The target was chorismate mutase from Spirochaetales, an enzyme of aromatic amino acid biosynthesis. The site was a largely hydrophobic stretch of beta strands, bordered by loops and helices bearing several arginines.

Target sequence: MMGEKQLFAIRGAVQCRNEAADITDQVSGLYDEILRLNSLDEEAIVSVVFSVTGDLDEKNPAAALRQSGRAQNLALFAVQEARVKGGLERTIRVLIHCYLPPETEIRHSYRNGAEVLRPDRAP

Starting 94-residue minibinder: GTITIKIKGIDKKNVTEATDEDDDDTAKAKKVIIAVVAMFEDDDPDNTVVVLVMRDKNGKLIVIVDVNGKIFLYEAKSAEVIIEGDELTVIIDQ

In silico complex, binder last:
């Protein structure tokens, strides 16, 4: 029973160049910021799921995060983002399920060009 | 018993389903078995459904159903995720 913790979903996104080093830097930075903004310890994380646009194929973001020394004991997964006309290119999205205190105001993170992914962008 | 969860209005063109992490550096017993990420047809990119079927560190099967941040967690003996037309169905045998 999680008497003082509740399960939350934290979202984030980042744009990268299609280069293994840049994918690693941007994914790691995004992950670090999410943890910092939410005072989130890795032990409280249930899962980390990435989605990747098709134009970022030089490095799997889940592998990049692990190889950067982060998330060593976590369930990591990466999926290919569906191709949608007009979608944001060179984008990695992340979804983290985690336990935090019930009154937590979740802070999402959108970086390096991905800030445009806020809702309500219909023409 | 069996729990059946039906989520309608899924944009079939924007559904991603995958199994197992294919990276050799997976180190621990926690493992995602099935991940489904889907969007609704309403053009809201933050309005998503995520279904995760995974094993916890004790090998127990759990299912997470995340509908736009509303999260449901179930313990399971088995689980199946079915996508037909605009409907996502999660069948959980407890």

All structures and effects on binding were computed, and should be read as plausible estimates rather than measurements. Each mutant was made from the baseline, the best design up to that point, and compared with it.

With L52I, the binder was predicted to bind better. Both side chains rested against target V49 from the binder's fourth strand, so the contacts did not explain the gain, although beta-branched isoleucine generally suits strands. L52I entered the baseline.

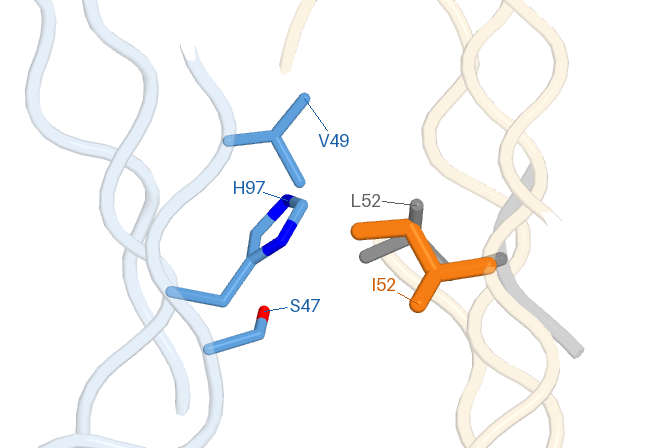
L52I near target S47, V49 and H97, with the old side chain gray, the new one orange and target residues blue. Only one of the repeated predictions is pictured each time, with dashes for its possible hydrogen bonds; the text goes by what most predictions agree on, which may be fewer bonds.

In the model, V50P+I52L appeared to compromise binding. Binder V50 had packed against target L95, whereas proline found no stable partner. The pose shifted, and contacts with target A75, F77 and A82 were lost. Proline may have distorted the strand, but the pair also undid the favorable isoleucine. It was discarded.

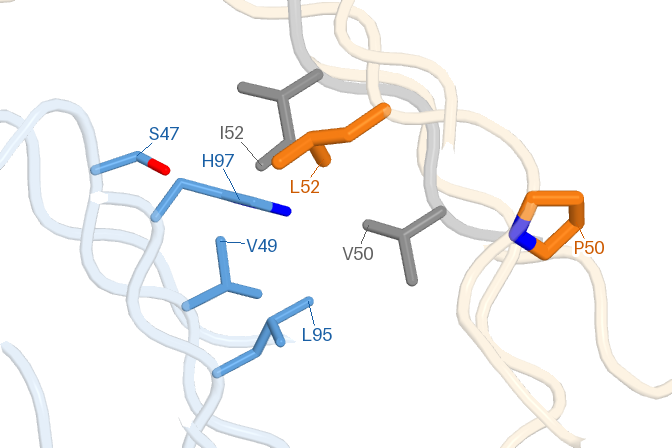
V50P+I52L near target S47, V49, L95 and H97.

A18L+D46A rendered the binder less potent in the prediction and was dropped. On the second strand, leucine met target F77 as alanine had. Loop residue D46, however, gave up a salt bridge to target R93, and its replacement only grazed target R11. Losing an acid beside these arginines was a plausible, though not isolated, cause.

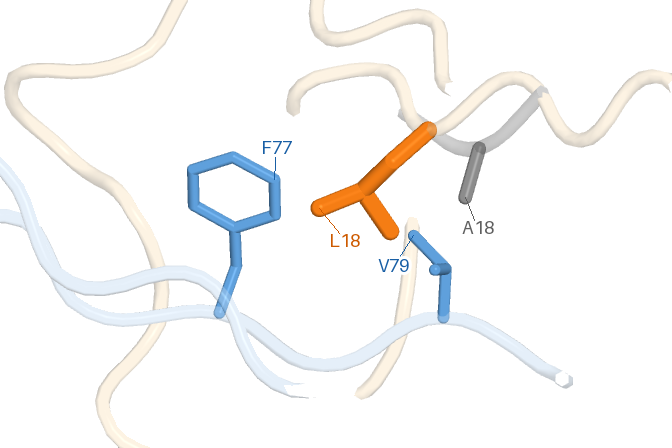
A18L near target F77 and V79.

Introducing D20E+L73Y was expected to lower binding. Loop residue D20 had lain against target F77, which glutamate scarcely reached. On the sixth strand, tyrosine kept leucine's contact with target L7. Either longer side chain might have fitted poorly, and neither was retained.

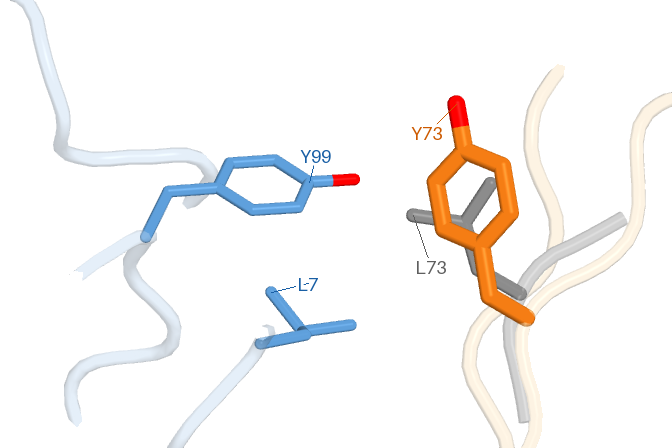
L73Y near target L7 and Y99.

D66E left the modelled binder less sticky toward the target and was rejected. From the fifth strand, aspartate had both packed against and hydrogen-bonded to target H97. Glutamate kept the hydrogen bond and added a salt bridge to target R11, but lost the packing. The close fit of the shorter acid apparently mattered more.

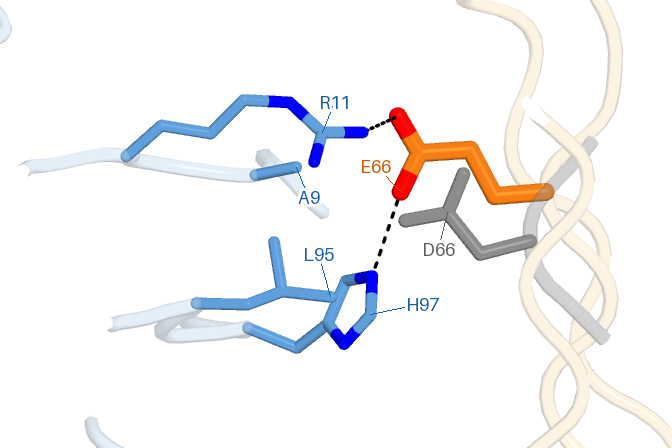
D66E near target A9, R11, L95 and H97.

After I71P, the binder was predicted to bind more tightly. Proline occupied the same sixth-strand position against target L7, F8, A9 and H97. The unchanged contacts offered no explanation, though a backbone preference was possible. I71P was carried forward.

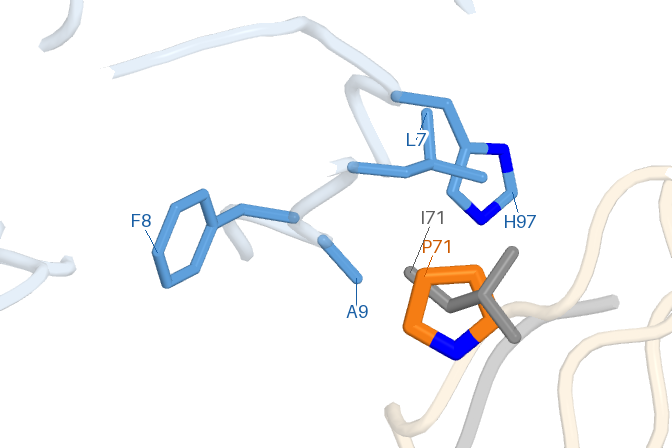
I71P near target L7, F8, A9 and H97.

With N14K+D46E, computed binding improved, and both mutations joined the baseline. Lysine retained the loop contact with target A82. Binder D46, by then salt-bridged to target R11, became a glutamate that paired with target R93 and packed against it and L117, while keeping a backbone hydrogen bond to R11. Longer reach may have helped, but neither mutation was tested alone.

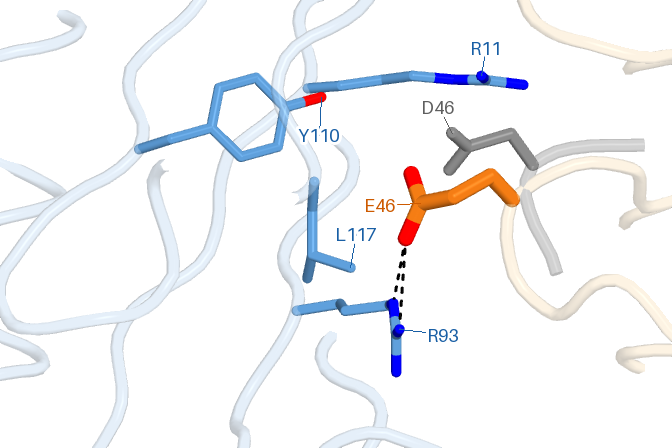
D46E near target R11, R93, Y110 and L117.

M39Y appeared to weaken predicted binding and was set aside. Methionine on the third strand had touched target A82 and V84, whereas tyrosine kept only A82. Binder T16 also lost its hydrogen bond to the backbone of target Q80, suggesting that the rigid ring disturbed its surroundings.

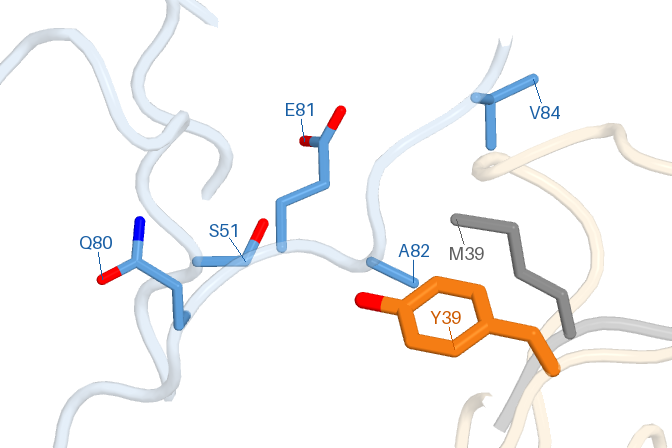
M39Y near target S51, Q80, E81, A82 and V84.

A29L+P45R made the binder less potent in the model and was not kept. In the binder's loops, A29 had brushed target Q72 and L74, and P45 had packed against target R93. Neither replacement held a contact, and the shifted pose lost third-strand packing on target A75, F77 and V79. Arginine may have been repelled by the basic patch, though leucine could also have contributed.

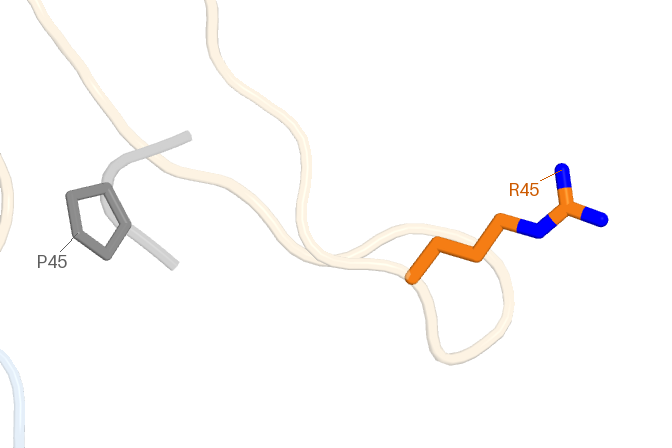
P45R, with the old binder laid onto the new pose and no target residue close enough to draw.

Introducing D24A was predicted to leave binding essentially intact. This loop aspartate had no lasting partner, and alanine merely grazed target A63, so little was at stake in that pose. The baseline kept D24.

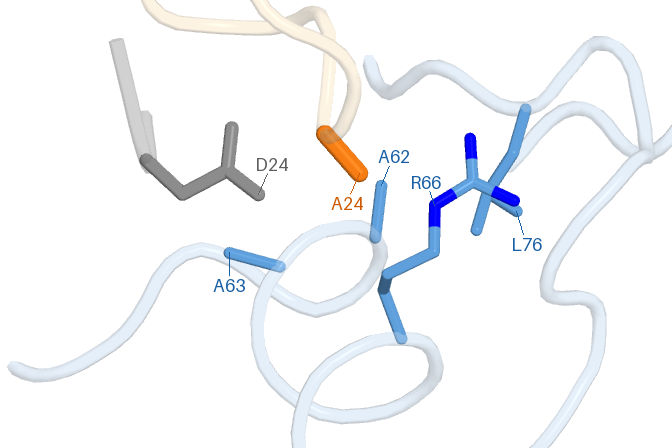
D24A near target A62, A63, R66 and L76, with the old binder laid onto the new pose.

P71A left the modelled binder about as sticky as before. Alanine touched target L7 but no longer F8, A9 or H97, and binder L73 lost its own contact with L7. Since both proline and alanine served, bulk at binder position 71 seemed unnecessary. Proline stayed.

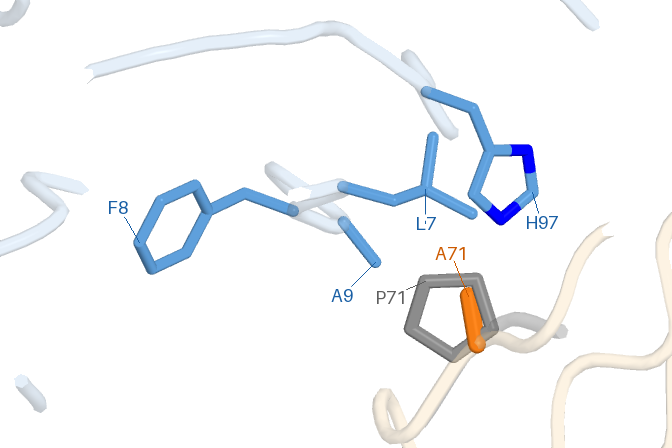
P71A near target L7, F8, A9 and H97.

After E21M, the binder was expected to bind more loosely, and the mutation was dropped. The loop glutamate had only skimmed target N60, while methionine packed against it. Added contact was evidently not enough, perhaps because a greasy side chain was a poor partner for a polar amide.

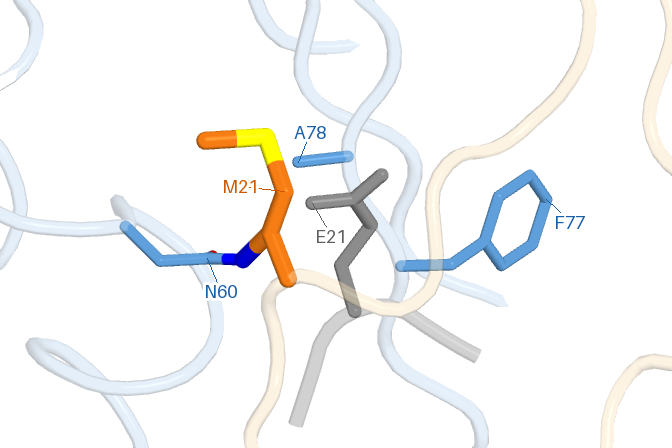
E21M near target N60, F77 and A78.

With D23N, the binder was predicted to bind about equally well. This loop position traded a glancing contact with target N60 for packing on target F77, while binder K57 lost a hydrogen bond to the backbone of target E43. The charge seemed dispensable, but the baseline was unchanged.

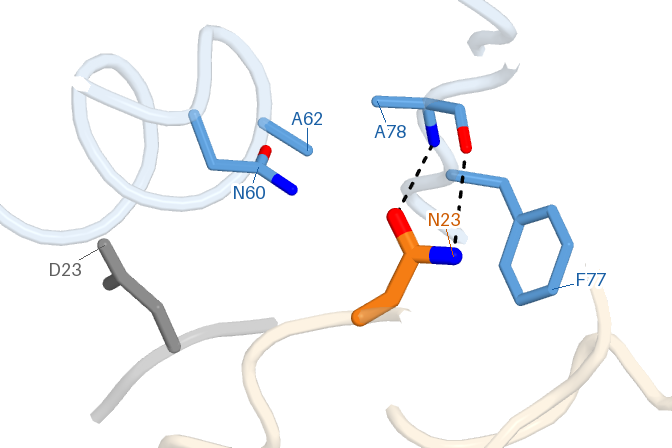
D23N near target N60, A62, F77 and A78, with the old binder laid onto the new pose.

In the prediction, L73I appeared to impair binding, so leucine remained. Both isomers packed against target L7, leaving the loss unexplained by contacts. The swap that had helped at binder position 52 did not transfer to this strand.

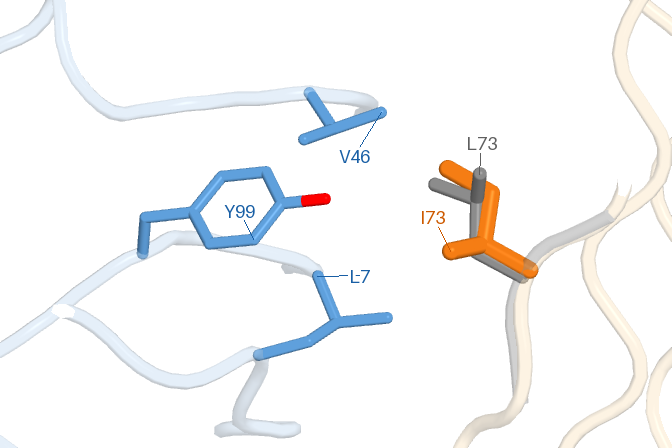
L73I near target L7, V46 and Y99.

K14Q+M54E rendered the binder less potent by computation and was discarded. Binder position 14 moved its contact from target A82 to V84. On the fourth strand, methionine had packed against target V46 and A75, which glutamate hardly touched. A charge on this nonpolar patch was a likely cost, although the two effects were not separated.

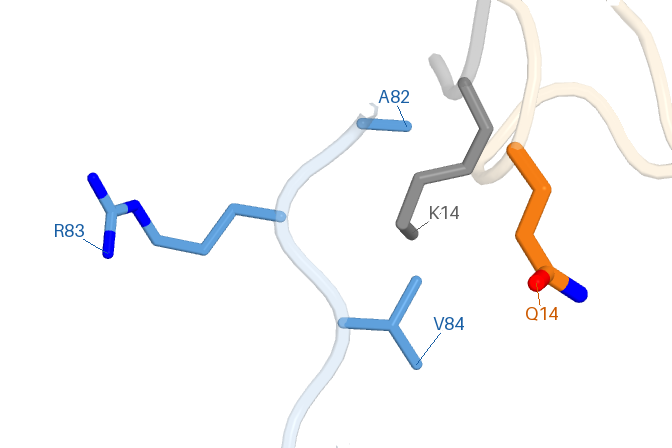
K14Q near target A82, R83 and V84.

Introducing L73E was predicted to lower binding sharply, and it was rejected. Glutamate formed a hydrogen bond to target Y99 but abandoned target L7, and binder M54 lost target A75. With the milder losses in the tyrosine and isoleucine mutants, this suggested that the position favored both leucine's shape and its hydrophobicity.

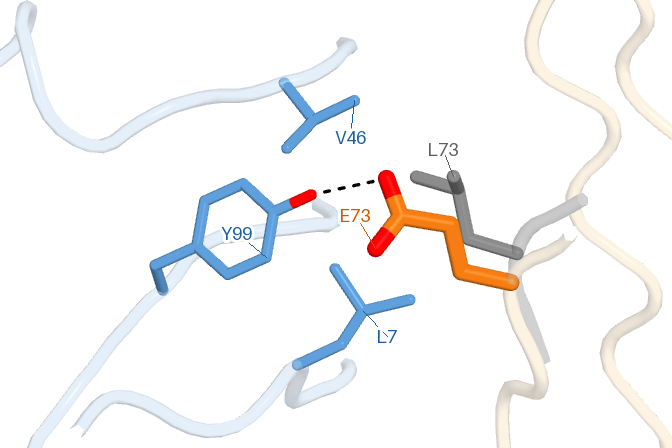
L73E near target L7, V46 and Y99.

E21N+K31Y made the modelled binder stickier, and both mutations were adopted. Where glutamate had skimmed target N60, asparagine hydrogen-bonded to it and to the backbone of target L76, and packed on F77. Binder loop position 31, previously without a steady partner, lightly touched target V46 and A75. The pose shifted, giving binder D24 a salt bridge to target R66 while binder V32 left target A75 and F77. A short amide plausibly suited position 21 better than methionine had, but the gain belonged to the pair.

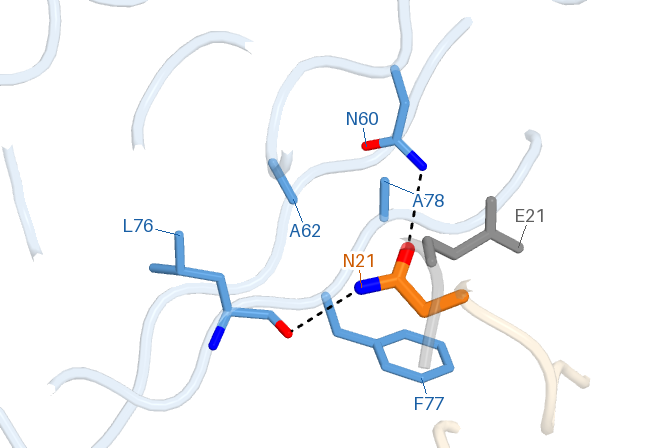
E21N near target N60, A62, L76, F77 and A78.

This mutant was the best design overall, carrying N14K+E21N+K31Y+D46E+L52I+I71P. Its predicted binding was far better than that of the starting design, and its interface was modelled with confidence.

Final sequence: GTITIKIKGIDKKKVTEATDNDDDDTAKAKYVIIAVVAMFEDDDPENTVVVIVMRDKNGKLIVIVDVNGKPFLYEAKSAEVIIEGDELTVIIDQ

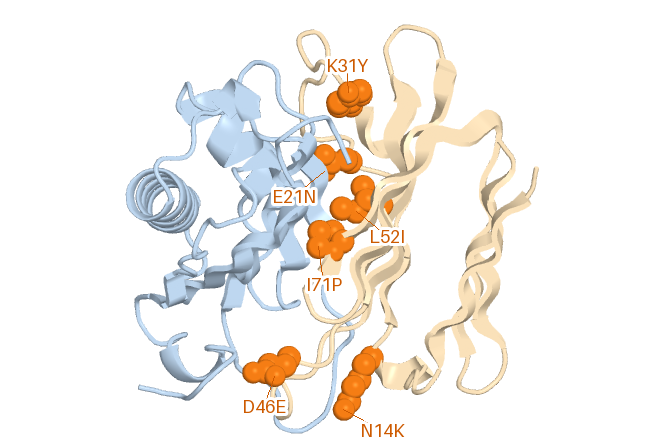
The final complex, with the target pale blue, the binder pale orange and side chains that differ from the start as orange spheres.

The predictions favored a hydrophobic center. In the final model, binder A18, I33 and V36 covered the region around target F77 and V79, binder I52 met target V49, and binder V50 met target L95. Target H97 was best served by a short acid at binder position 66, beside binder I64, with proline or alanine at 71. Leucine at 73 and methionine at 54 were preferred in the mutants tested, though neither was among the final pose's contacts.

At the rim, the predictions favored polar side chains with suitable partners. Binder T16 bonded to the backbone of target Q80 and A82, and binder N21 to target N60 and L76. Binder D24 and D42 paired with target R66 and R93, while binder E46 ended up against target P119.

The models argued against acids in place of hydrophobic packing, tyrosine at binder position 39 and methionine at 21. Less certainly, because they came in pairs, they disfavored proline at 50, arginine at 45 and removal of the acid at 46. A new hydrogen bond or salt bridge did not improve predicted binding when it came at the expense of the residue's existing packing.